# Fitting a helical minibinder to a BrnT family toxin

The site on this BrnT family toxin from Burkholderiaceae mixes hydrophobic side chains, charged residues and exposed backbone across helices, strands and loops. A binder must cover the greasy parts without leaving polar groups buried and unpaired. Every structure here is computed rather than measured, and every effect reflects a model's assessment of the predicted interface.

Target sequence: MPISYNVLKSETNIRERGLSFEAVRDLDMTTALVVEDIRKLYEERRFQVLGLIEGRLHMLVFTPRGAKMHVISLRKANSREINRYEQANQRS

Starting binder, 65 residues: QIDLSELSEEDLEEGYRIAQTMAQRAKETGNPARYRSARFFVEFIKQIFRNASADYFRRLERLLQ

Modelled complex:
Amino acid sequence: MPISYNVLKSETNIRERGLSFEAVRDLDMTTALVVEDIRKLYEERRFQVLGLIEGRLHMLVFTPRGAKMHVISLRKANSREINRYEQANQRS
Amino acid sequence: QIDLSELSEEDLEEGYRIAQTMAQRAKETGNPARYRSARFFVEFIKQIFRNASADYFRRLERLLQ
């Protein structure tokens, strides 16, 4: 997946969370849940992705820029997000 | 004149396989969130590979039918 990001934000994320934005390249899109964030008026569209990186669920926020995903944030998923993800794996 | 340096066959095949798997999961679960995610990915791929063949775009859309 082609990505871009602010290098200083990725360095901050490494320092505070131990996660480089480069890790988004390893996110498994095949099992991901994607939701557009329309709760606020943003100048750019924002999307929330719940996806596995090395078997662990993460929350990615990105905005499309040209042909790339511009990464805004990356962190491990919390318990509510894990529950939402697991519910999406069940038959409805 | 198409700039083929931006469209590798490997990238097109990977995009299709991901979309196919997402669509299959949506059909297997019947879960609307899975369908919406597959639809988003197909639209995103069409944006990234906007210079791909019309047949490629038709194959992508067929996955969501």
């Amino acid at each position: 997946m082609p990505i871009s990001y602010n290098v200083l934000k990725s360095e901050t994320n490494i320092r505070e969370r131990g996660l480089s934005f480069e890790a988004v390249r390893d996110l498994d899109m095949t099992t991901a849940l994607v939701v557009e964030d329309i709760r606020k008026l943003y100048e750019e569209r924002r999307f929330q992705v719940l996806g596995l990186i090395e078997g662990r669920l993460h929350m990615l926020v990105f905005t499309p820029r040209g042909a790339k995903m511009h990464v805004i944030s990356l962190r491990k998923a919390n318990s509510r997000e894990i529950n939402r993800y697991e519910q999406a794996n069940q038959r409805s | 004149q198409i700039d083929l340096s931006e469209l590798s066959e490997e990238d097109l095949e990977e995009g299709y396989r991901i979309a196919q798997t997402m669509a299959q999961r949506a059909k297997e679960t019947g879960n609307p969130a899975r369908y919406r995610s597959a639809r988003f990915f197909v639209e995103f791929i069409k944006q990234i590979f906007r210079n791909a063949s019309a047949d490629y775009f038709r194959r992508l859309e067929r996955l969501l039918q």

## 1. N31V and R34E

The binder's loop residue Asn31 rests against target Ala88. Binder Arg34, in helix 2, hydrogen-bonds to the target's Asn89 and the backbone of Thr31, Ala32 and Ala88. The prediction is that these mutations render the binder far less potent at binding, so they are dropped.

Both new side chains only graze the target. Glutamate cannot donate hydrogen bonds to backbone carbonyls, a plausible cost, though Val31 may share the blame.

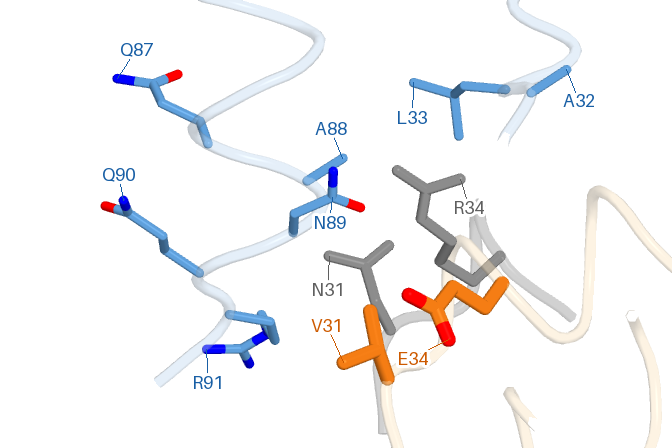
R34E and N31V, with old side chains gray, new ones orange, and target residues including Ala32, Ala88 and Asn89 blue. Here and below, any dashes link polar atoms that lie close in one sampled model; the text counts only contacts that most of the models share.

## 2. T29E and S37W

Binder Thr29, in helix 1, pairs its backbone with that of target Ser92. Binder Ser37, in helix 2, sits against target Leu33 and Val34, bonding to the latter's backbone. With both mutations present, the binder's hold is predicted to loosen greatly, and neither is kept.

No reliable bound arrangement emerges. Tryptophan may be too bulky for this close approach, but its effect is not isolated.

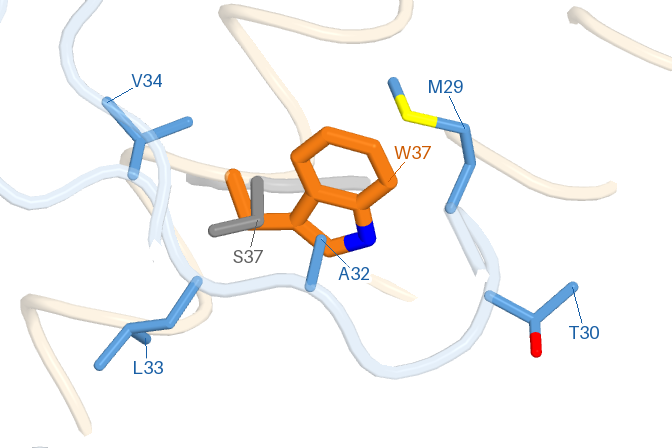
S37W beside target Ala32, Leu33 and Val34.

## 3. L4E

Leu4, in the binder's opening loop, has no consistent target contact. Under L4E, the modelled interface becomes stronger, making this the best design so far.

Glu4 forms a salt bridge with target Lys68. Exchanging an unengaged hydrophobic side chain for a complementary charge probably explains the gain.

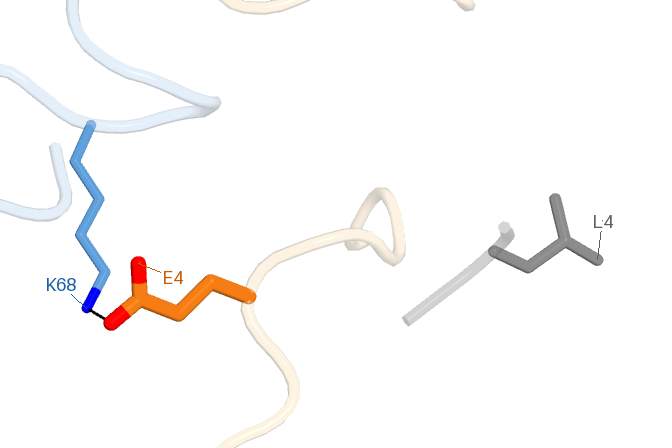
L4E near target Lys68, with the old binder laid onto the new pose.

## 4. G15I, R34K and F44M

Binder Gly15, in helix 1, brushes target Met1, and binder Arg34 holds its hydrogen-bond network. Phe44, in binder helix 2, lies among target Met1, Phe47, Phe62, Pro64 and Met69. What this variant does to predicted binding is reduce it sharply, so it is discarded.

Ile15 meets target Met1, but Lys34 bonds only to target Asn89, and Met44 retains just the two phenylalanines. Both the sparser bonding and the reduced hydrophobic coverage could contribute.

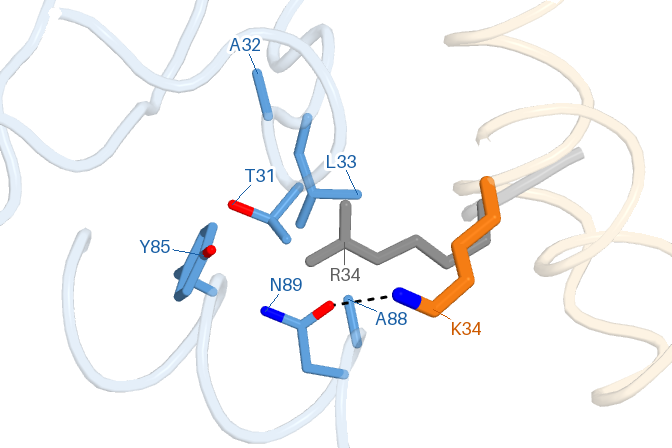
R34K among target Thr31, Ala32, Ala88 and Asn89.

## 5. M22W and R36P

Met22, in binder helix 1, leans on target Thr30, while Arg36, in helix 2, skims target Val34. This pair is expected to render the binder much less potent at binding and is rejected.

The binder's placement becomes uncertain. Proline may disrupt helix 2, and tryptophan may crowd the interface.

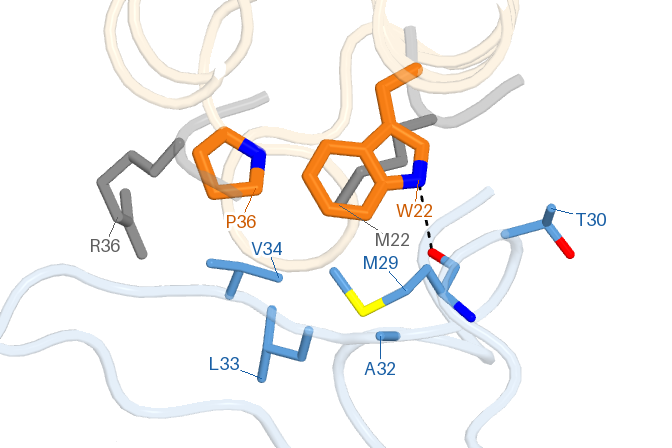
M22W and R36P near target Met29, Thr30 and Val34.

## 6. L7P and F40A

The binder's loop residue Leu7 makes no lasting contact. Its Phe40, in helix 2, spans target strand residues Val34, Val35, Glu36 and Phe47. Provided both mutations are present, the computed hold tightens, and they join L4E in the best design so far.

Ala40 touches only target Val34, Pro7 has no regular partner, and binder Glu4 loses its salt bridge. Although binder Arg34 regains contact with target Leu33, the contacts do not readily explain the improvement.

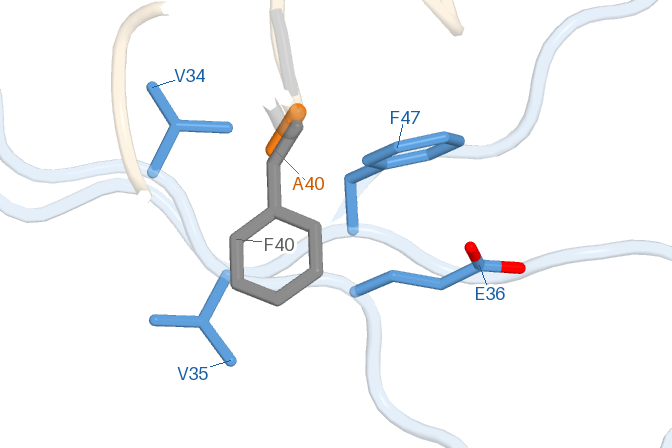
F40A over target Val34, Val35, Glu36 and Phe47.

## 7. N31T, R34L and F44Y

Binder Asn31 now hydrogen-bonds to target Gln87, Gln90 and Ser92, while binder Arg34 and Phe44 keep their respective polar and hydrophobic partners. Under these mutations, the predicted interface becomes far weaker, and they are set aside.

Thr31 and Leu34 make only glancing contacts, whereas Tyr44 preserves phenylalanine's neighbours. The lost hydrogen bonds therefore seem the likelier cause.

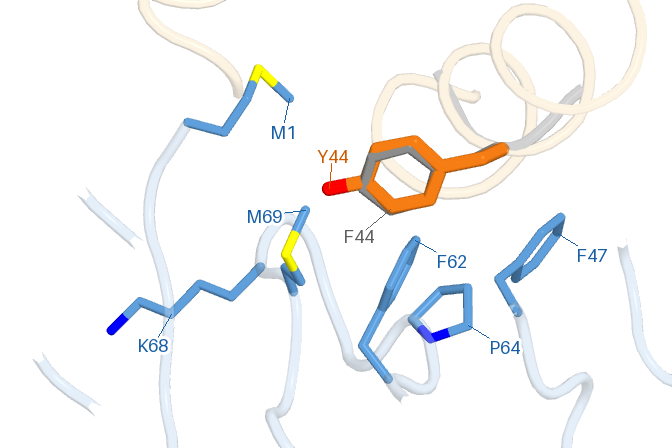
F44Y among target Met1, Phe47, Phe62, Pro64 and Met69.

## 8. A33E and R36Q

In binder helix 2, Ala33 lightly touches target Leu33 and Ala88, and Arg36 grazes target Val34. What this variant does to computed binding is essentially nothing, so the best design so far stands.

Glu33 meets target Leu33 and forms a salt bridge with target Arg84, while Gln36 stays peripheral. The cost of desolvating the charges, or the second mutation, may offset the new pairing.

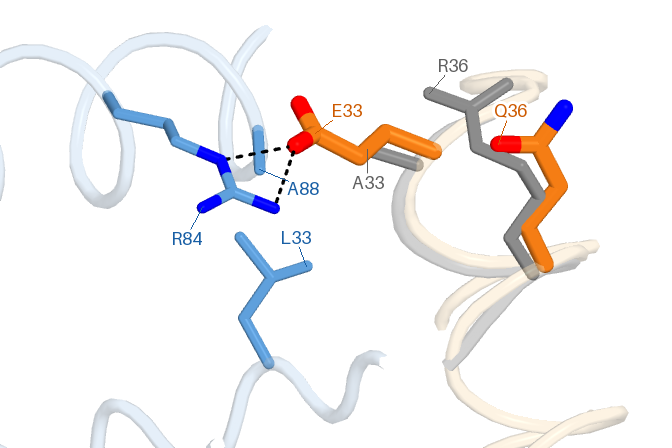
A33E and R36Q with target Leu33, Arg84 and Ala88.

## 9. E4N, N31S and S37N

Binder Glu4 now only skims target Gly66 and Ala67. Binder Asn31 bonds to the target's C-terminal stretch, and binder Ser37 to the backbone of target Val34. The mutations are predicted to render the binder far less potent at binding and are not retained.

Asn4 is disengaged and Ser31 loses the hydrogen bonds, although Asn37 adds one to target Ala32. Serine may be too short at position 31, and helix 1 also loses contact points at target Thr30 and Thr31.

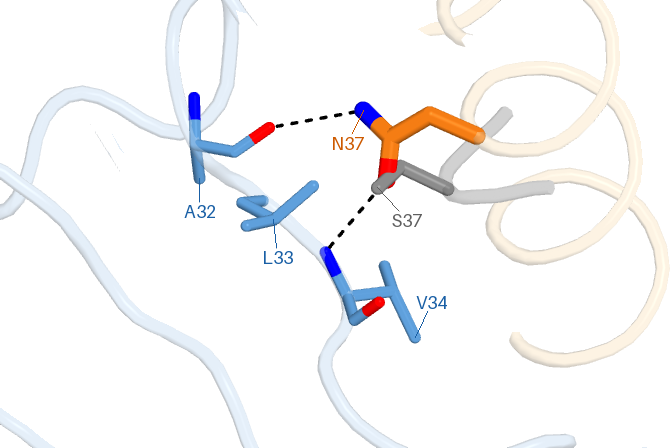
S37N against target Ala32, Leu33 and Val34.

## 10. R36E and A40Q

Both binder positions face target Val34, Arg36 loosely and Ala40 directly. With these mutations present, the binder's grip is expected to hold about level, and they are not adopted.

Gln40 still touches target Val34, and Glu36 has no consistent partner. Position 40 apparently accepts a longer, polar side chain, at least in this pairing.

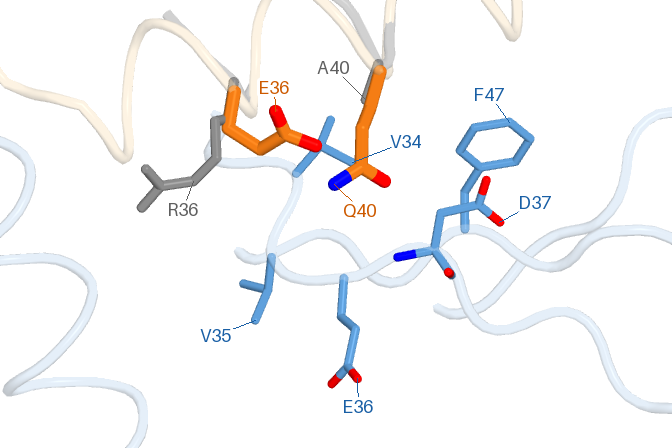
A40Q and R36E near target Val34, Glu36 and Phe47.

## 11. L12R, A33E and V42I

Binder Leu12, in helix 1, and Val42, in helix 2, lack steady target contacts, while Ala33 brushes target Leu33 and Ala88. Under these mutations, the modelled interface becomes stronger, and all three enter the best design so far.

Glu33 again forms a salt bridge with target Arg84, now also packing against it, and binder Pro7 reaches target Ala67. Arg12 and Ile42 remain off the interface. Since A33E brings no gain alongside R36Q, these two may help indirectly.

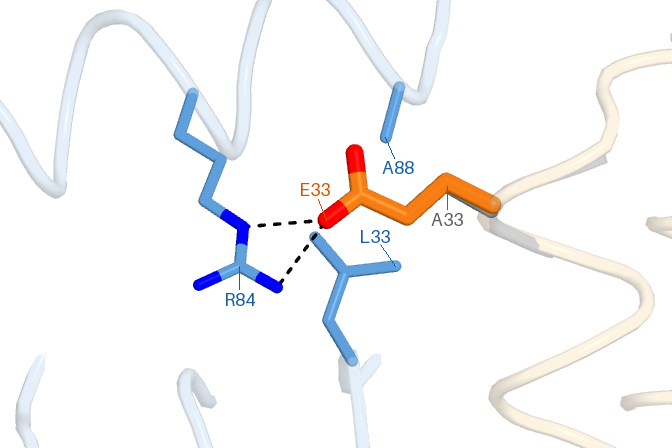
A33E beside target Leu33, Arg84 and Ala88.

## 12. P7A, G15L and F44Y

Binder Pro7 rests on target Ala67, Gly15 grazes target Met1, and Phe44 covers the target's hydrophobic cluster. What this variant does to predicted binding is reduce it, so it is dropped.

Ala7 loses its contact. Leu15 reaches target Met1, while Tyr44 gives up target Met1 and Met69. The added leucine and hydroxyl may together disturb packing around these methionines.

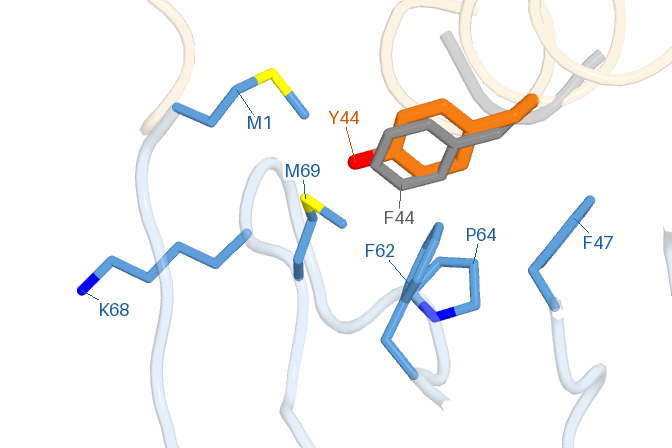
F44Y with target Met1, Phe47, Phe62, Pro64 and Met69.

## 13. E4R, D11L and F41D

Binder Glu4 just reaches target Lys68. Asp11, in binder helix 1, contacts target Pro2, and Phe41, in helix 2, contacts target Met29. In the model, these mutations render the binder much less potent at binding, and none is kept.

The binder shifts, placing Leu11 on target Ala32 and Leu33 and pairing Asp41 with target Arg45. A charge replacing a hydrophobic contact may disfavor the original orientation.

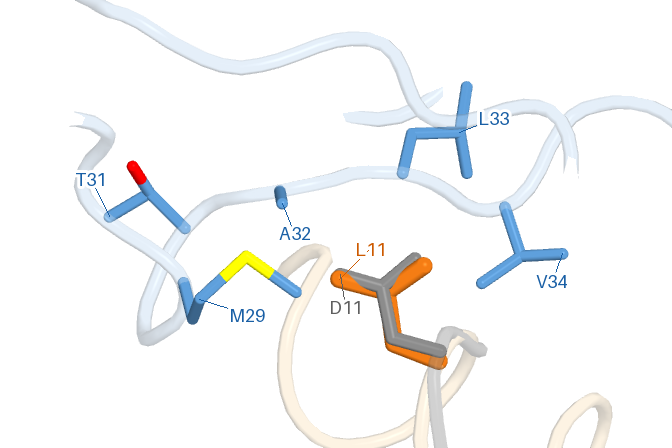
D11L near target Ala32 and Leu33, with the old binder laid onto the new pose.

## 14. I18N

Ile18, in binder helix 1, lies against target Met1 and Met29. With I18N present, the predicted hold stays about the same, and isoleucine is retained.

Asn18 keeps only the contact with target Met29. Other binder residues also cover target Met1, which may explain the tolerance.

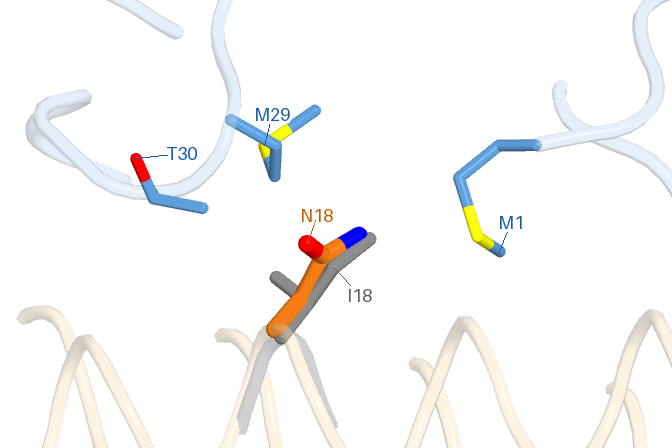
I18N beside target Met1, Met29 and Thr30.

## 15. T29S and R34F

Binder Thr29 makes its backbone bond to target Ser92, and binder Arg34 bonds to target Thr31, Ala32, Ala88 and Asn89. Under this pair, the computed interface becomes neither clearly stronger nor weaker, leaving the best design so far unchanged.

Ser29 scarcely reaches the target, and binder Asn31 also loses its hydrogen bonds. Phe34 lies against target Leu33, Ala88 and Asn89. Broad aromatic packing may compensate for the missing bonds in a way that glutamate, lysine and leucine cannot.

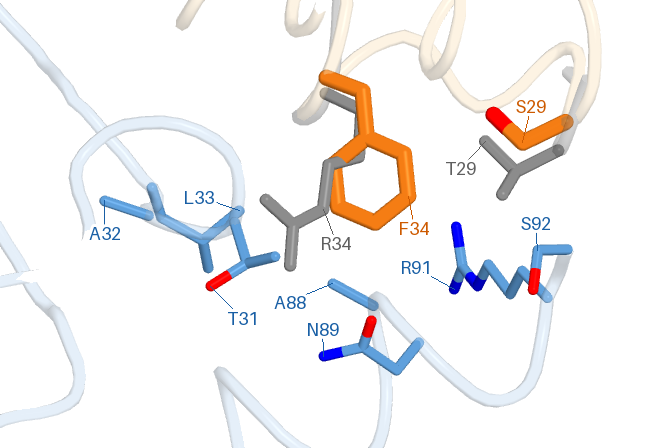
R34F and T29S among target Leu33, Ala88, Asn89 and Ser92.

## 16. R25M, N31I and Q47K

Arg25, in binder helix 1, touches target Thr31, and binder Asn31 bonds to the backbone of target Gln87 and Gln90. Gln47, in binder helix 2, bonds to target Arg45 and touches target Pro64. This variant greatly reduces predicted binding and is discarded.

No dependable pose remains to interpret. Isoleucine's side chain cannot hydrogen-bond, and Lys47 might repel target Arg45.

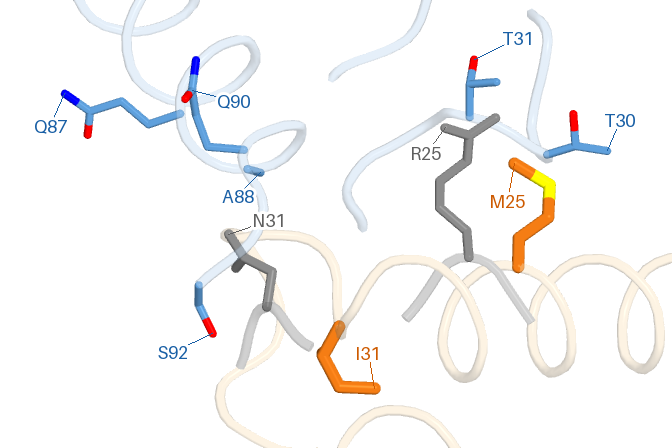
N31I and R25M near target Thr31, Gln87 and Gln90, with the variant laid onto the earlier design's pose.

## What the target wants

The best design overall comes from trial 11 and carries L4E, L7P, L12R, A33E, F40A and V42I. It is predicted to bind far better than the start, with a confidently modelled interface.

Final sequence: QIDESEPSEEDREEGYRIAQTMAQRAKETGNPERYRSARAFIEFIKQIFRNASADYFRRLERLLQ

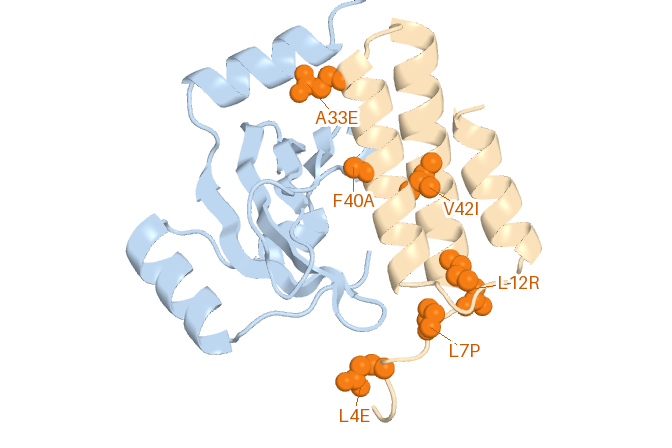
The final complex, with the target pale blue, the binder pale orange and side chains that differ from the start as orange spheres.

The predictions favor a binder with hydrophobic Phe41 on target Met29 and Phe44 among target Met1, Phe47, Phe62, Pro64 and Met69. They also favor small, polar Ser37 against the target's strand backbone, Asn31 in the binder's loop, and Arg34 linking two target segments. Phenylalanine is tolerated at position 34 alongside T29S, so that hydrogen-bond network appears replaceable.

At the edges, the favored binder places glutamates at positions 4 and 33, near target Lys68 and Arg84. Only L4E shows a benefit alone, and its salt bridge does not persist. Binder position 40 needs no aromatic ring, and position 18 accepts asparagine.

The predictions disfavor variants that replace binder Asn31 or Phe44, enlarge Ser37, put a charge at position 41, introduce proline into helix 2, or place glutamate, lysine or leucine at position 34. Each of these cautions rests on combined mutations, so individual blame remains an inference.